Editing a nanobody against a Micrococcaceae antitoxin domain protein

Our target is the antitoxin Xre/MbcA/ParS-like toxin-binding domain-containing protein from Micrococcaceae.

Target sequence: MSMISVGQAYRETSRMDIHTVARELNEALGPTLVAVLAGVRDRKLPGKWAKPDGVSPRHESERRLKTAHRVWRSLSQSTDAHIARSWFISLNPLLDETAPVEALNAGMDRAVLEAAAAYLADAHDI

Starting nanobody, numbered sequentially along the chain: QVQLVETGGGLVQAGGSLRLSCAASGRTSRILFIAWFRQAPGTEREFVALIFRGGIELYADSVKGRFVISRDNDKNMAYLQMNSLKSEDTAIYYCGARLAGYDLSDNLVPSINYWGQGTQVTVSS

Modelled complex:
Amino acid sequence: MSMISVGQAYRETSRMDIHTVARELNEALGPTLVAVLAGVRDRKLPGKWAKPDGVSPRHESERRLKTAHRVWRSLSQSTDAHIARSWFISLNPLLDETAPVEALNAGMDRAVLEAAAAYLADAHDI
Amino acid sequence: QVQLVETGGGLVQAGGSLRLSCAASGRTSRILFIAWFRQAPGTEREFVALIFRGGIELYADSVKGRFVISRDNDKNMAYLQMNSLKSEDTAIYYCGARLAGYDLSDNLVPSINYWGQGTQVTVSS
Repeated sequence: MSMISVGQAYRETSRMDIHTVARELNEALGPTLVAVLAGVRDRKLPGKWAKPDGVSPRHESERRLKTAHRVWRSLSQSTDAHIARSWFISLNPLLDETAPVEALNAGMDRAVLEAAAAYLADAHDI
Repeated sequence: QVQLVETGGGLVQAGGSLRLSCAASGRTSRILFIAWFRQAPGTEREFVALIFRGGIELYADSVKGRFVISRDNDKNMAYLQMNSLKSEDTAIYYCGARLAGYDLSDNLVPSINYWGQGTQVTVSS
């Protein structure tokens, strides 16, 4: 059995269209949390992004969505969906005691990826 | 483990302003965000605004530009400044708290772990 790394999840997300990325994130985290992590104030935008013929997110939101999706794929495939969701809303010491959804809102994509990698490494070592 | 108490409700003329306060006590260190909801007679409770510990704010479309949510983390307070009030803003306003961490009961709207008792806001013509 192998666990998907954050690097492998990056390659998988890069092949997906952004509307599919948004749909999967909405199903995983709910559109309110997706709006937060994407840095938008409109709770309806994640639903519009999720439609195959819908509006596309702006560059800043697209970047955050792709980062979140990489982390989601890595966590959910290494644990389960409930644990992966909980990680996104748990206060994280590597993110200055903020939740990953907040850190993504602040544009801290690298820090979130590193926190996810650390989480996966710690779970693996036990 | 968290208690919430709303204050600041009352009667106000249309076009006027009110400021609601939500005091949180108990084990408040795990609160991820505080949110305001409202409920008019014969309707379901509807989302108004929320604010994360770190200051991220979200608003319902019906209140954008008129309402401002804020918080004072040191005092465990959240505030809802309501400006340009309309008769359709008449409702019982509830604050709620969502805790950080694992939660099995999530849905498409923000889920709330603890609720206050509510405070009445009445906007007269």

All the structures and binding outcomes here are predicted by a model, and none is measured in an experiment.

Trial 1. We begin with R53E in CDR2 and P110L in CDR3, and the pair is far inferior by the score to the starting design, our first baseline. Binder Arg53 originally rests against target Leu91, while Pro110 only grazes target Thr32. The variant cannot be placed on the target with confidence, so we have no new contacts to read and cannot tell which edit does the harm.

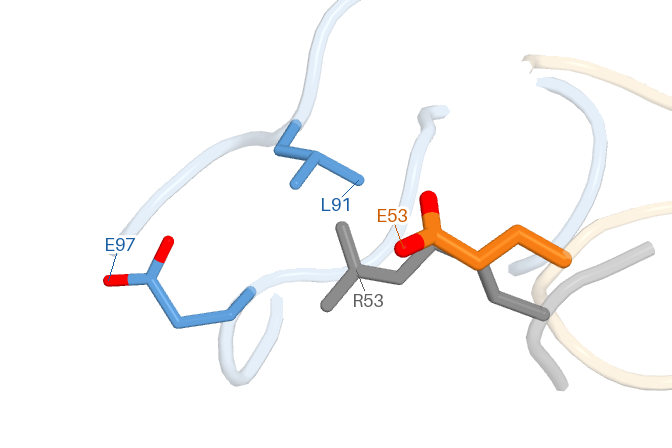
R53E beside target Leu91 and Glu97, with the old side chain in gray, the new one in orange and target residues in blue. The close-ups each come from a single predicted structure, whose polar contacts are dashed; some don't hold up in repeat predictions, and the text doesn't count them.

Trial 2. L58D in CDR2, with L104I and D106L in CDR3, is far inferior by the score. In the baseline, binder Leu58 lies against target Val36 and Arg41, binder Asp106 forms a salt bridge with target Arg85, and binder Leu104 has no stable partner. Putting a charge against valine and removing the salt bridge could both be costly, but the variant has no reliable pose to check this against.

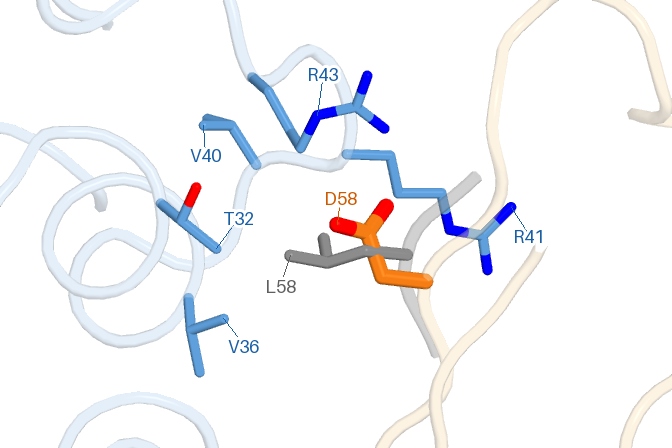
L58D with target Thr32, Val36, Val40, Arg41 and Arg43.

Trial 3. Now take G54R and E57T in CDR2 with L104F in CDR3. This design is superior by the score and becomes the baseline. Where Gly54 offered a backbone hydrogen bond to target Glu102, Arg54 packs against target Thr98 and Glu102. Phe104 reaches target His82, and position 57 brushes target Arg41 as before, although binder Tyr102 loses its backbone hydrogen bond to target Ser86. The two larger side chains may help by covering more surface, but no single edit can take the credit.

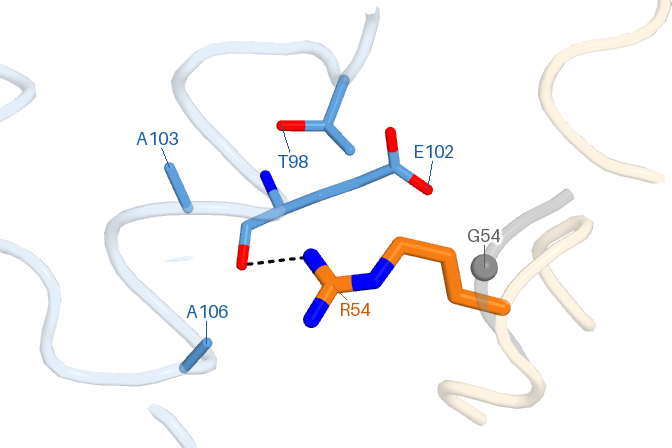
G54R with target Thr98, Glu102, Ala103 and Ala106.

Trial 4. S111A, in CDR3, is superior by the score, and we carry it forward. Neither serine nor alanine makes lasting contact with the target, and elsewhere the binder's framework Phe47 loses its packing against target Arg43. The contacts do not explain this gain.

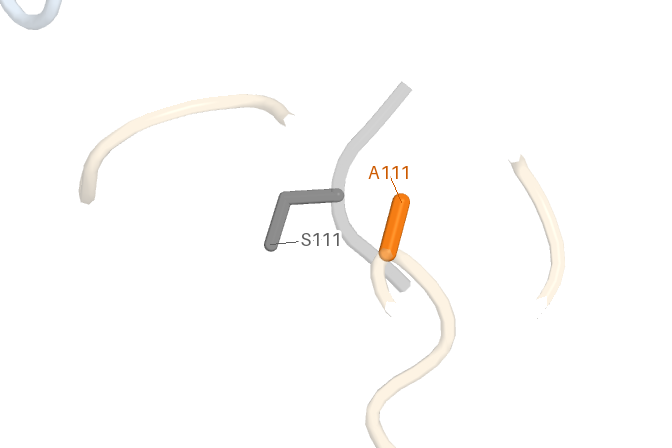
S111A, with no target residue near enough to draw.

Trial 5. With Y102A in CDR3, the design is inferior by the score, so tyrosine stays in the baseline. Both side chains only skim target Ser86 and Ile89. Elsewhere, binder Arg53 loses its contacts with target Leu91 and Glu102, and binder Phe104 comes off target Thr32, while Phe47 regains target Arg43. Removing the ring may alter how the loops settle in this particular design.

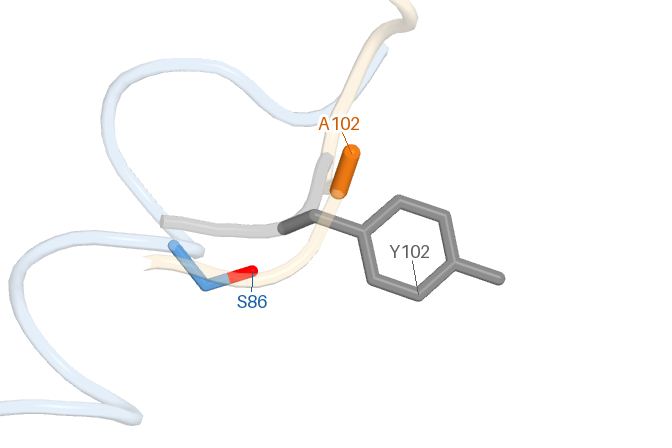
Y102A beside target Ser86.

Trial 6. Next is R98M, at the start of CDR3, which is superior by the score and joins the baseline. A charged side chain becomes a nonpolar one, yet each makes only glancing contact with target Ile89. Binder Asp103 also loses a hydrogen bond to target His82, so the interface offers no clear reason for the improvement.

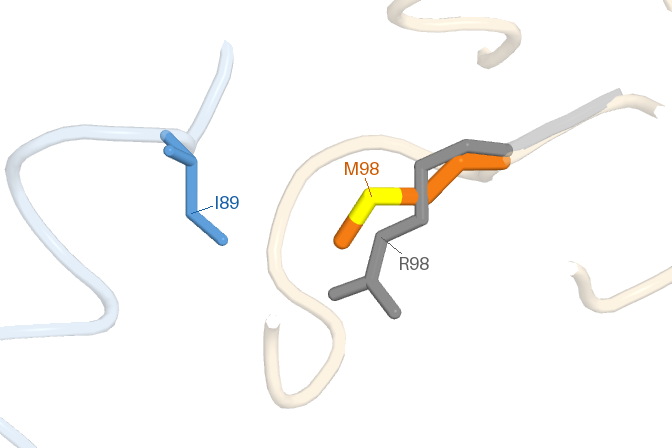
R98M beside target Ile89.

Trial 7. The CDR3 edit L108H is far inferior by the score. Leu108 lightly touches target Thr32 and Arg43, whereas His108 packs against target Glu27 and hydrogen bonds to the backbone there and at Gly30. Binder Arg54, Thr57 and Asp103 gain polar contacts too. However, binder Phe104 leaves target Thr32, and Asp106 leaves target Gly30 and Pro31. That lost packing may be worth more than the new polar bonds, which must compete with water.

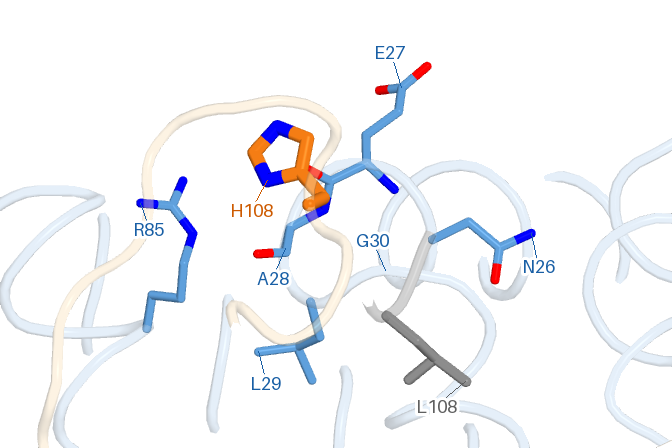
L108H, with the old binder laid onto the new pose, beside target Asn26 through Gly30 and Arg85.

Trial 8. Y102W comes out about level by the score, and the baseline is unchanged. Tryptophan, like tyrosine, just grazes target Ile89. The larger ring finds no additional surface to cover, which may be why it adds nothing.

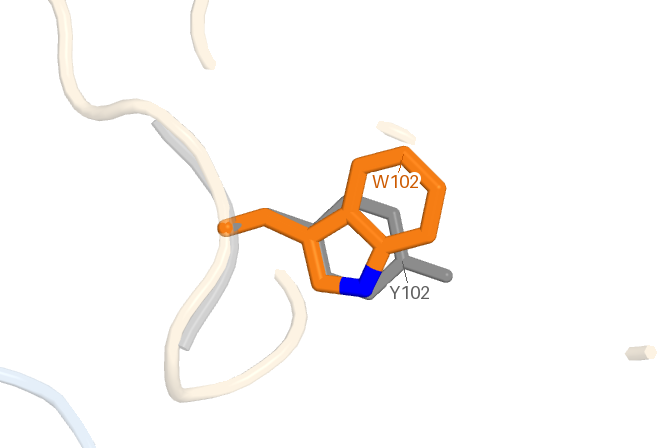
Y102W, with no target residue within drawing range.

Trial 9. Back in CDR2, R53T is roughly equivalent by the score and is not kept. Arg53 leans on target Leu91, while the shorter threonine only brushes target Glu102. This suggests that neither that packing nor the positive charge is essential at position 53.

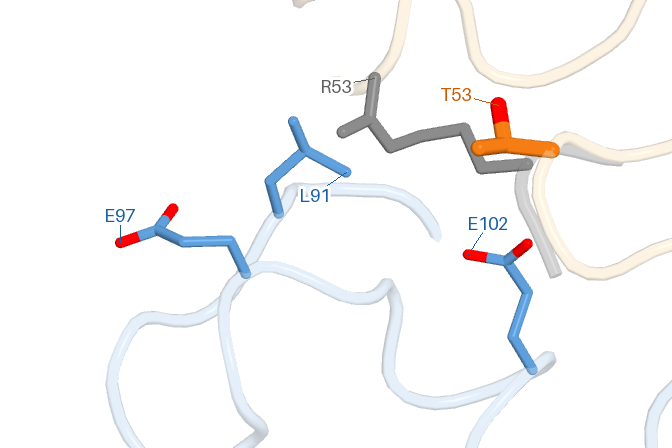
R53T with target Leu91, Glu97 and Glu102.

Trial 10. In CDR1, R30N leaves the score about where it was, and we keep arginine. Either side chain makes only marginal contact with target Leu91. That fits a position at the rim of the interface, where length and charge can change with little effect.

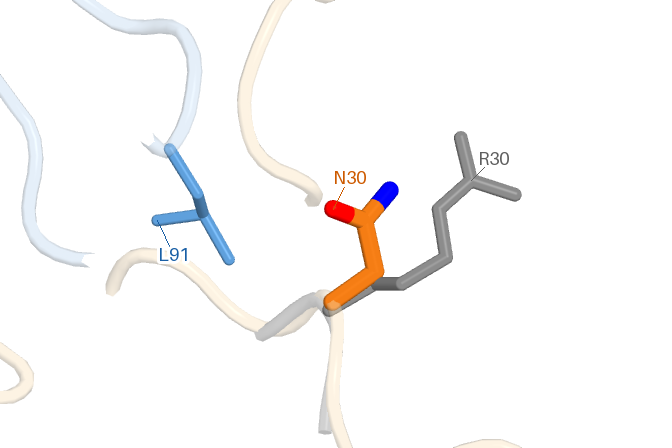
R30N beside target Leu91.

Trial 11. Here Y102A is paired with P110K, both in CDR3. Together they are superior by the score, and both enter the baseline. Binder position 102 still only skims target Ile89, and neither Pro110 nor Lys110 holds a contact, so the contacts leave the gain unexplained. Since Y102A alone was inferior in trial 5, we might suspect that replacing the rigid proline helps the loop. But the baseline has since acquired R98M, and this trial does not isolate P110K.

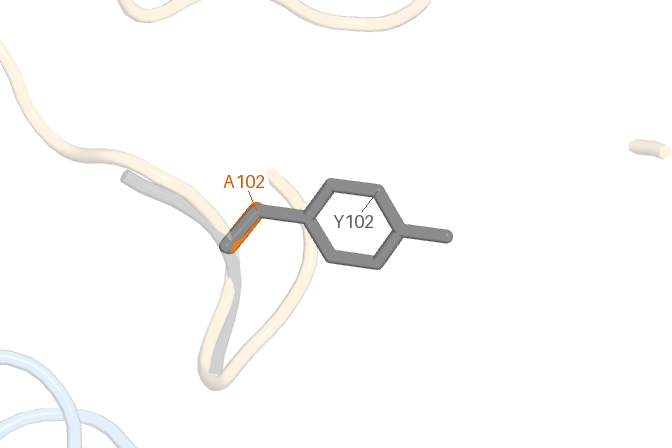
Y102A, with no target residue close enough to show.

Trial 12. L58I, in CDR2, is about even with the baseline by the score, so leucine stays. Isoleucine sits against the same target residues, Val36, Arg41 and Arg43, and binder Asp106 picks up a salt bridge with target Arg43. Either isomer seems to suit a patch formed by valine and, presumably, the hydrocarbon stems of the arginines.

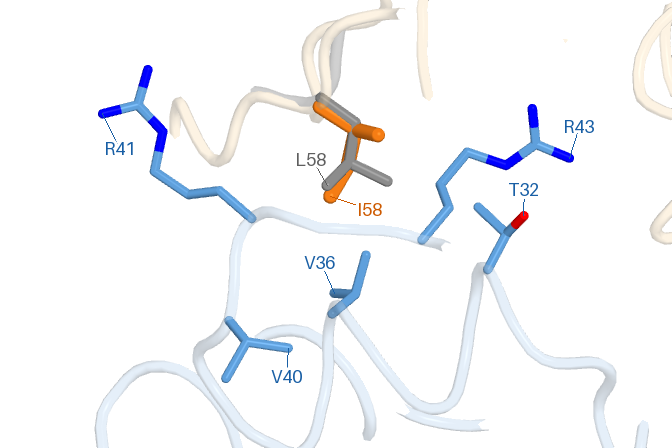
L58I with target Thr32, Val36, Val40, Arg41 and Arg43.

Trial 13. Combining L58T with the CDR3 edits A102E and D103N gives a design that is inferior by the score. Thr58 keeps its packing with target Arg43 but loses Val36 and Arg41. The binder's new Glu102 grazes target Ile89 as alanine did, and Asn103 gives up a faint contact with target His82. The smaller, more polar residue at 58 is a plausible cause, though the other edits may contribute.

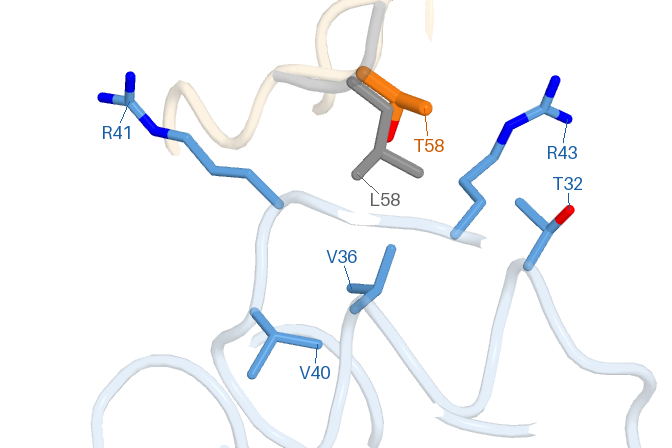
L58T with target Thr32, Val36, Val40, Arg41 and Arg43.

Trial 14. What about L58A on its own? It is far inferior by the score. Leucine spans target Val36, Arg41 and Arg43, whereas alanine scarcely reaches Arg43. Binder Arg53 also loses its packing with target Leu91, as does Asp106 with target Thr32. Alongside the tolerated isoleucine, this single edit suggests that nonpolar bulk at 58 helps seat the wider interface.

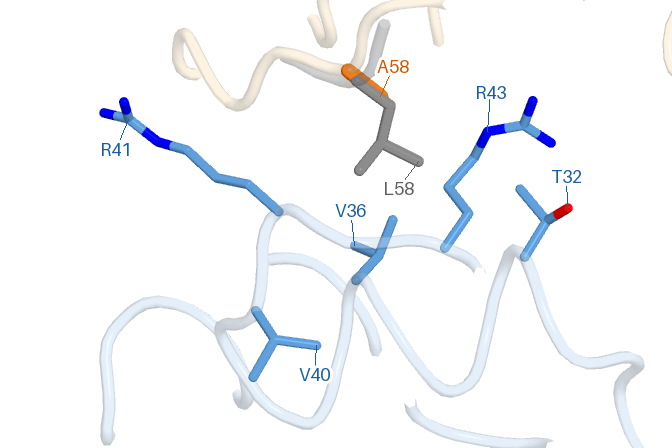
L58A with target Thr32, Val36, Val40, Arg41 and Arg43.

Trial 15. The CDR3 edits D103K, D106S and L108T are together inferior by the score. Asp106 nestles against target Gly30, Pro31 and Thr32, hydrogen bonding to both the backbone and side chain of Thr32. Ser106 bonds to the backbone of target Glu27 instead, while Thr108 takes up target Thr32 and Lys103 meets target His82. Despite gains elsewhere, binder Arg54 loses target Glu102, and binder Gly101 loses its hydrogen bond to target Ser86. Aspartate suits the exposed backbone amides at the start of a helix, so replacing it may remove an anchor, though we cannot separate the edits.

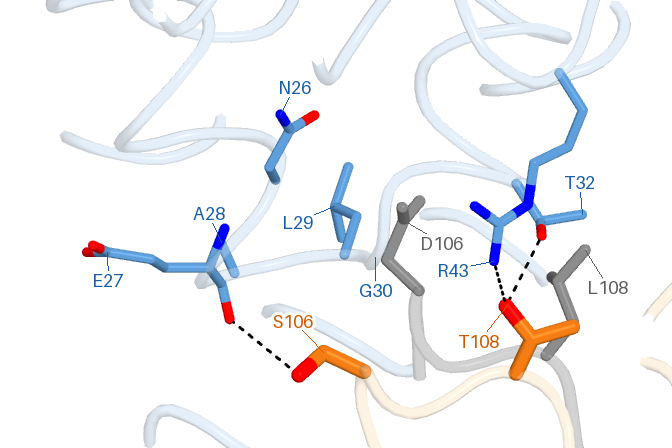
D106S and L108T, with the old binder laid onto the new pose, beside target Asn26 through Gly30, Thr32 and Arg43.

Trial 16. F52D and L58N in CDR2, with G101R in CDR3, are far inferior by the score. In the baseline, Phe52 covers target Val36 and Glu102, Leu58 covers target Val36, Arg41 and Arg43, and the Gly101 backbone bonds to target Ser86 and Ile89. No trustworthy pose emerges for the variant, so we can only infer the trouble. Aspartate may repel target Glu102, asparagine may cover Val36 poorly, and arginine may crowd a close backbone approach.

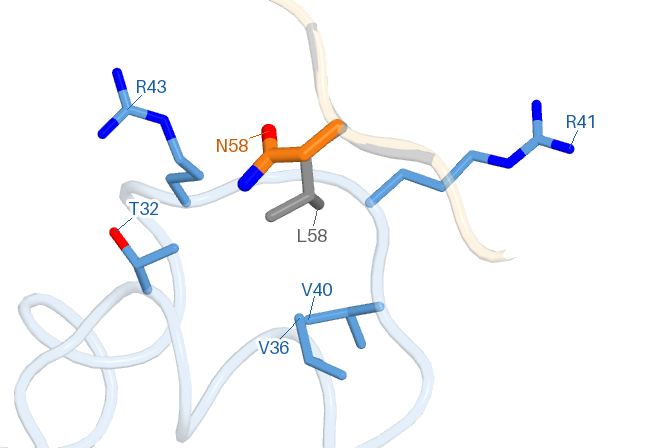
L58N, with the variant laid onto the earlier design's pose, beside target Thr32, Val36, Val40, Arg41 and Arg43.

Trial 17. F52Y adds one hydroxyl group to CDR2 and is inferior by the score. The ring still lies against target Val36 and Glu102, but packing is lost between binder Phe47 and target Arg43, and between binder Asp106 and target Thr32. Perhaps the hydroxyl is awkward to accommodate on this partly nonpolar surface and shifts the binder.

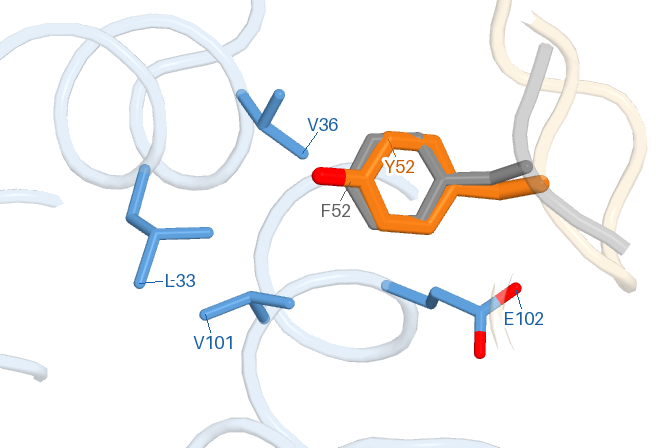
F52Y with target Leu33, Val36, Val101 and Glu102.

Trial 18. With R53Q and I56L, both in CDR2, the design is inferior by the score. Gln53 trades arginine's packing against target Leu91 for light touches on Leu91, Glu97 and Glu102. Leu56 retains isoleucine's target partners, Val36, Glu102 and Asn105. Because R53T lost the same packing at no clear cost, the changed branching at 56 may matter, but neither edit is tested alone.

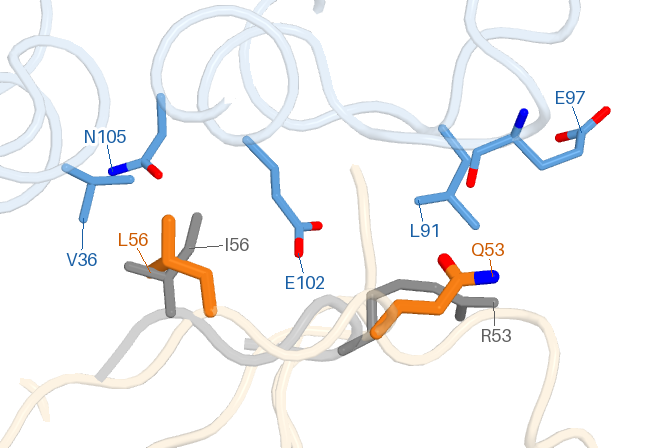
I56L and R53Q with target Val36, Leu91, Glu97, Glu102 and Asn105.

The best design overall is the one from trial 11, carrying G54R, E57T, R98M, Y102A, L104F, P110K and S111A. It is far superior to the starting design by the score, and its interface is predicted with confidence.

Final sequence: QVQLVETGGGLVQAGGSLRLSCAASGRTSRILFIAWFRQAPGTEREFVALIFRRGITLYADSVKGRFVISRDNDKNMAYLQMNSLKSEDTAIYYCGAMLAGADFSDNLVKAINYWGQGTQVTVSS

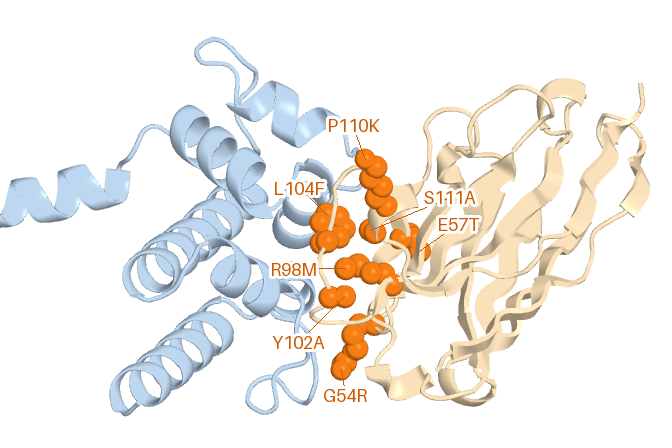
The whole final complex, with the target in pale blue, the binder in pale orange and side chains that differ from the start as orange spheres.

So what does this target want from a binder? The predictions favor a nonpolar CDR2 face over target Val36, made of Phe52, Ile56 and Leu58. The evidence is clearest at 58, where leucine or isoleucine serves and alanine falls far short. At 52, phenylalanine is preferred to tyrosine. Beside them, binder Arg54 hydrogen bonds to target Thr98 and, through its backbone, to target Glu102, although its benefit is seen only in combination.

In CDR3, the predictions favor keeping Gly101, whose backbone bonds to target Ser86 and Ile89, an aromatic Phe104 against target Thr32 and Leu33, and Asp106 as a hydrogen bond partner for target Thr32. These preferences rest on modelled contacts and combined edits. Binder Leu32 and Ala100 add nonpolar contacts with target Ile89 and Leu91, and framework Phe47 and Asp61 meet target Arg43 and Lys44, though no trial tests them.

Binder positions 30 and 53 tolerate some change, and the gains from R98M and S111A suggest that CDR3 residues with little direct contact are worth exploring. What the predictions disfavor is a small or polar residue over target Val36, and CDR3 edits that collect new hydrogen bonds while displacing the existing contacts with target Gly30, Pro31 and Thr32.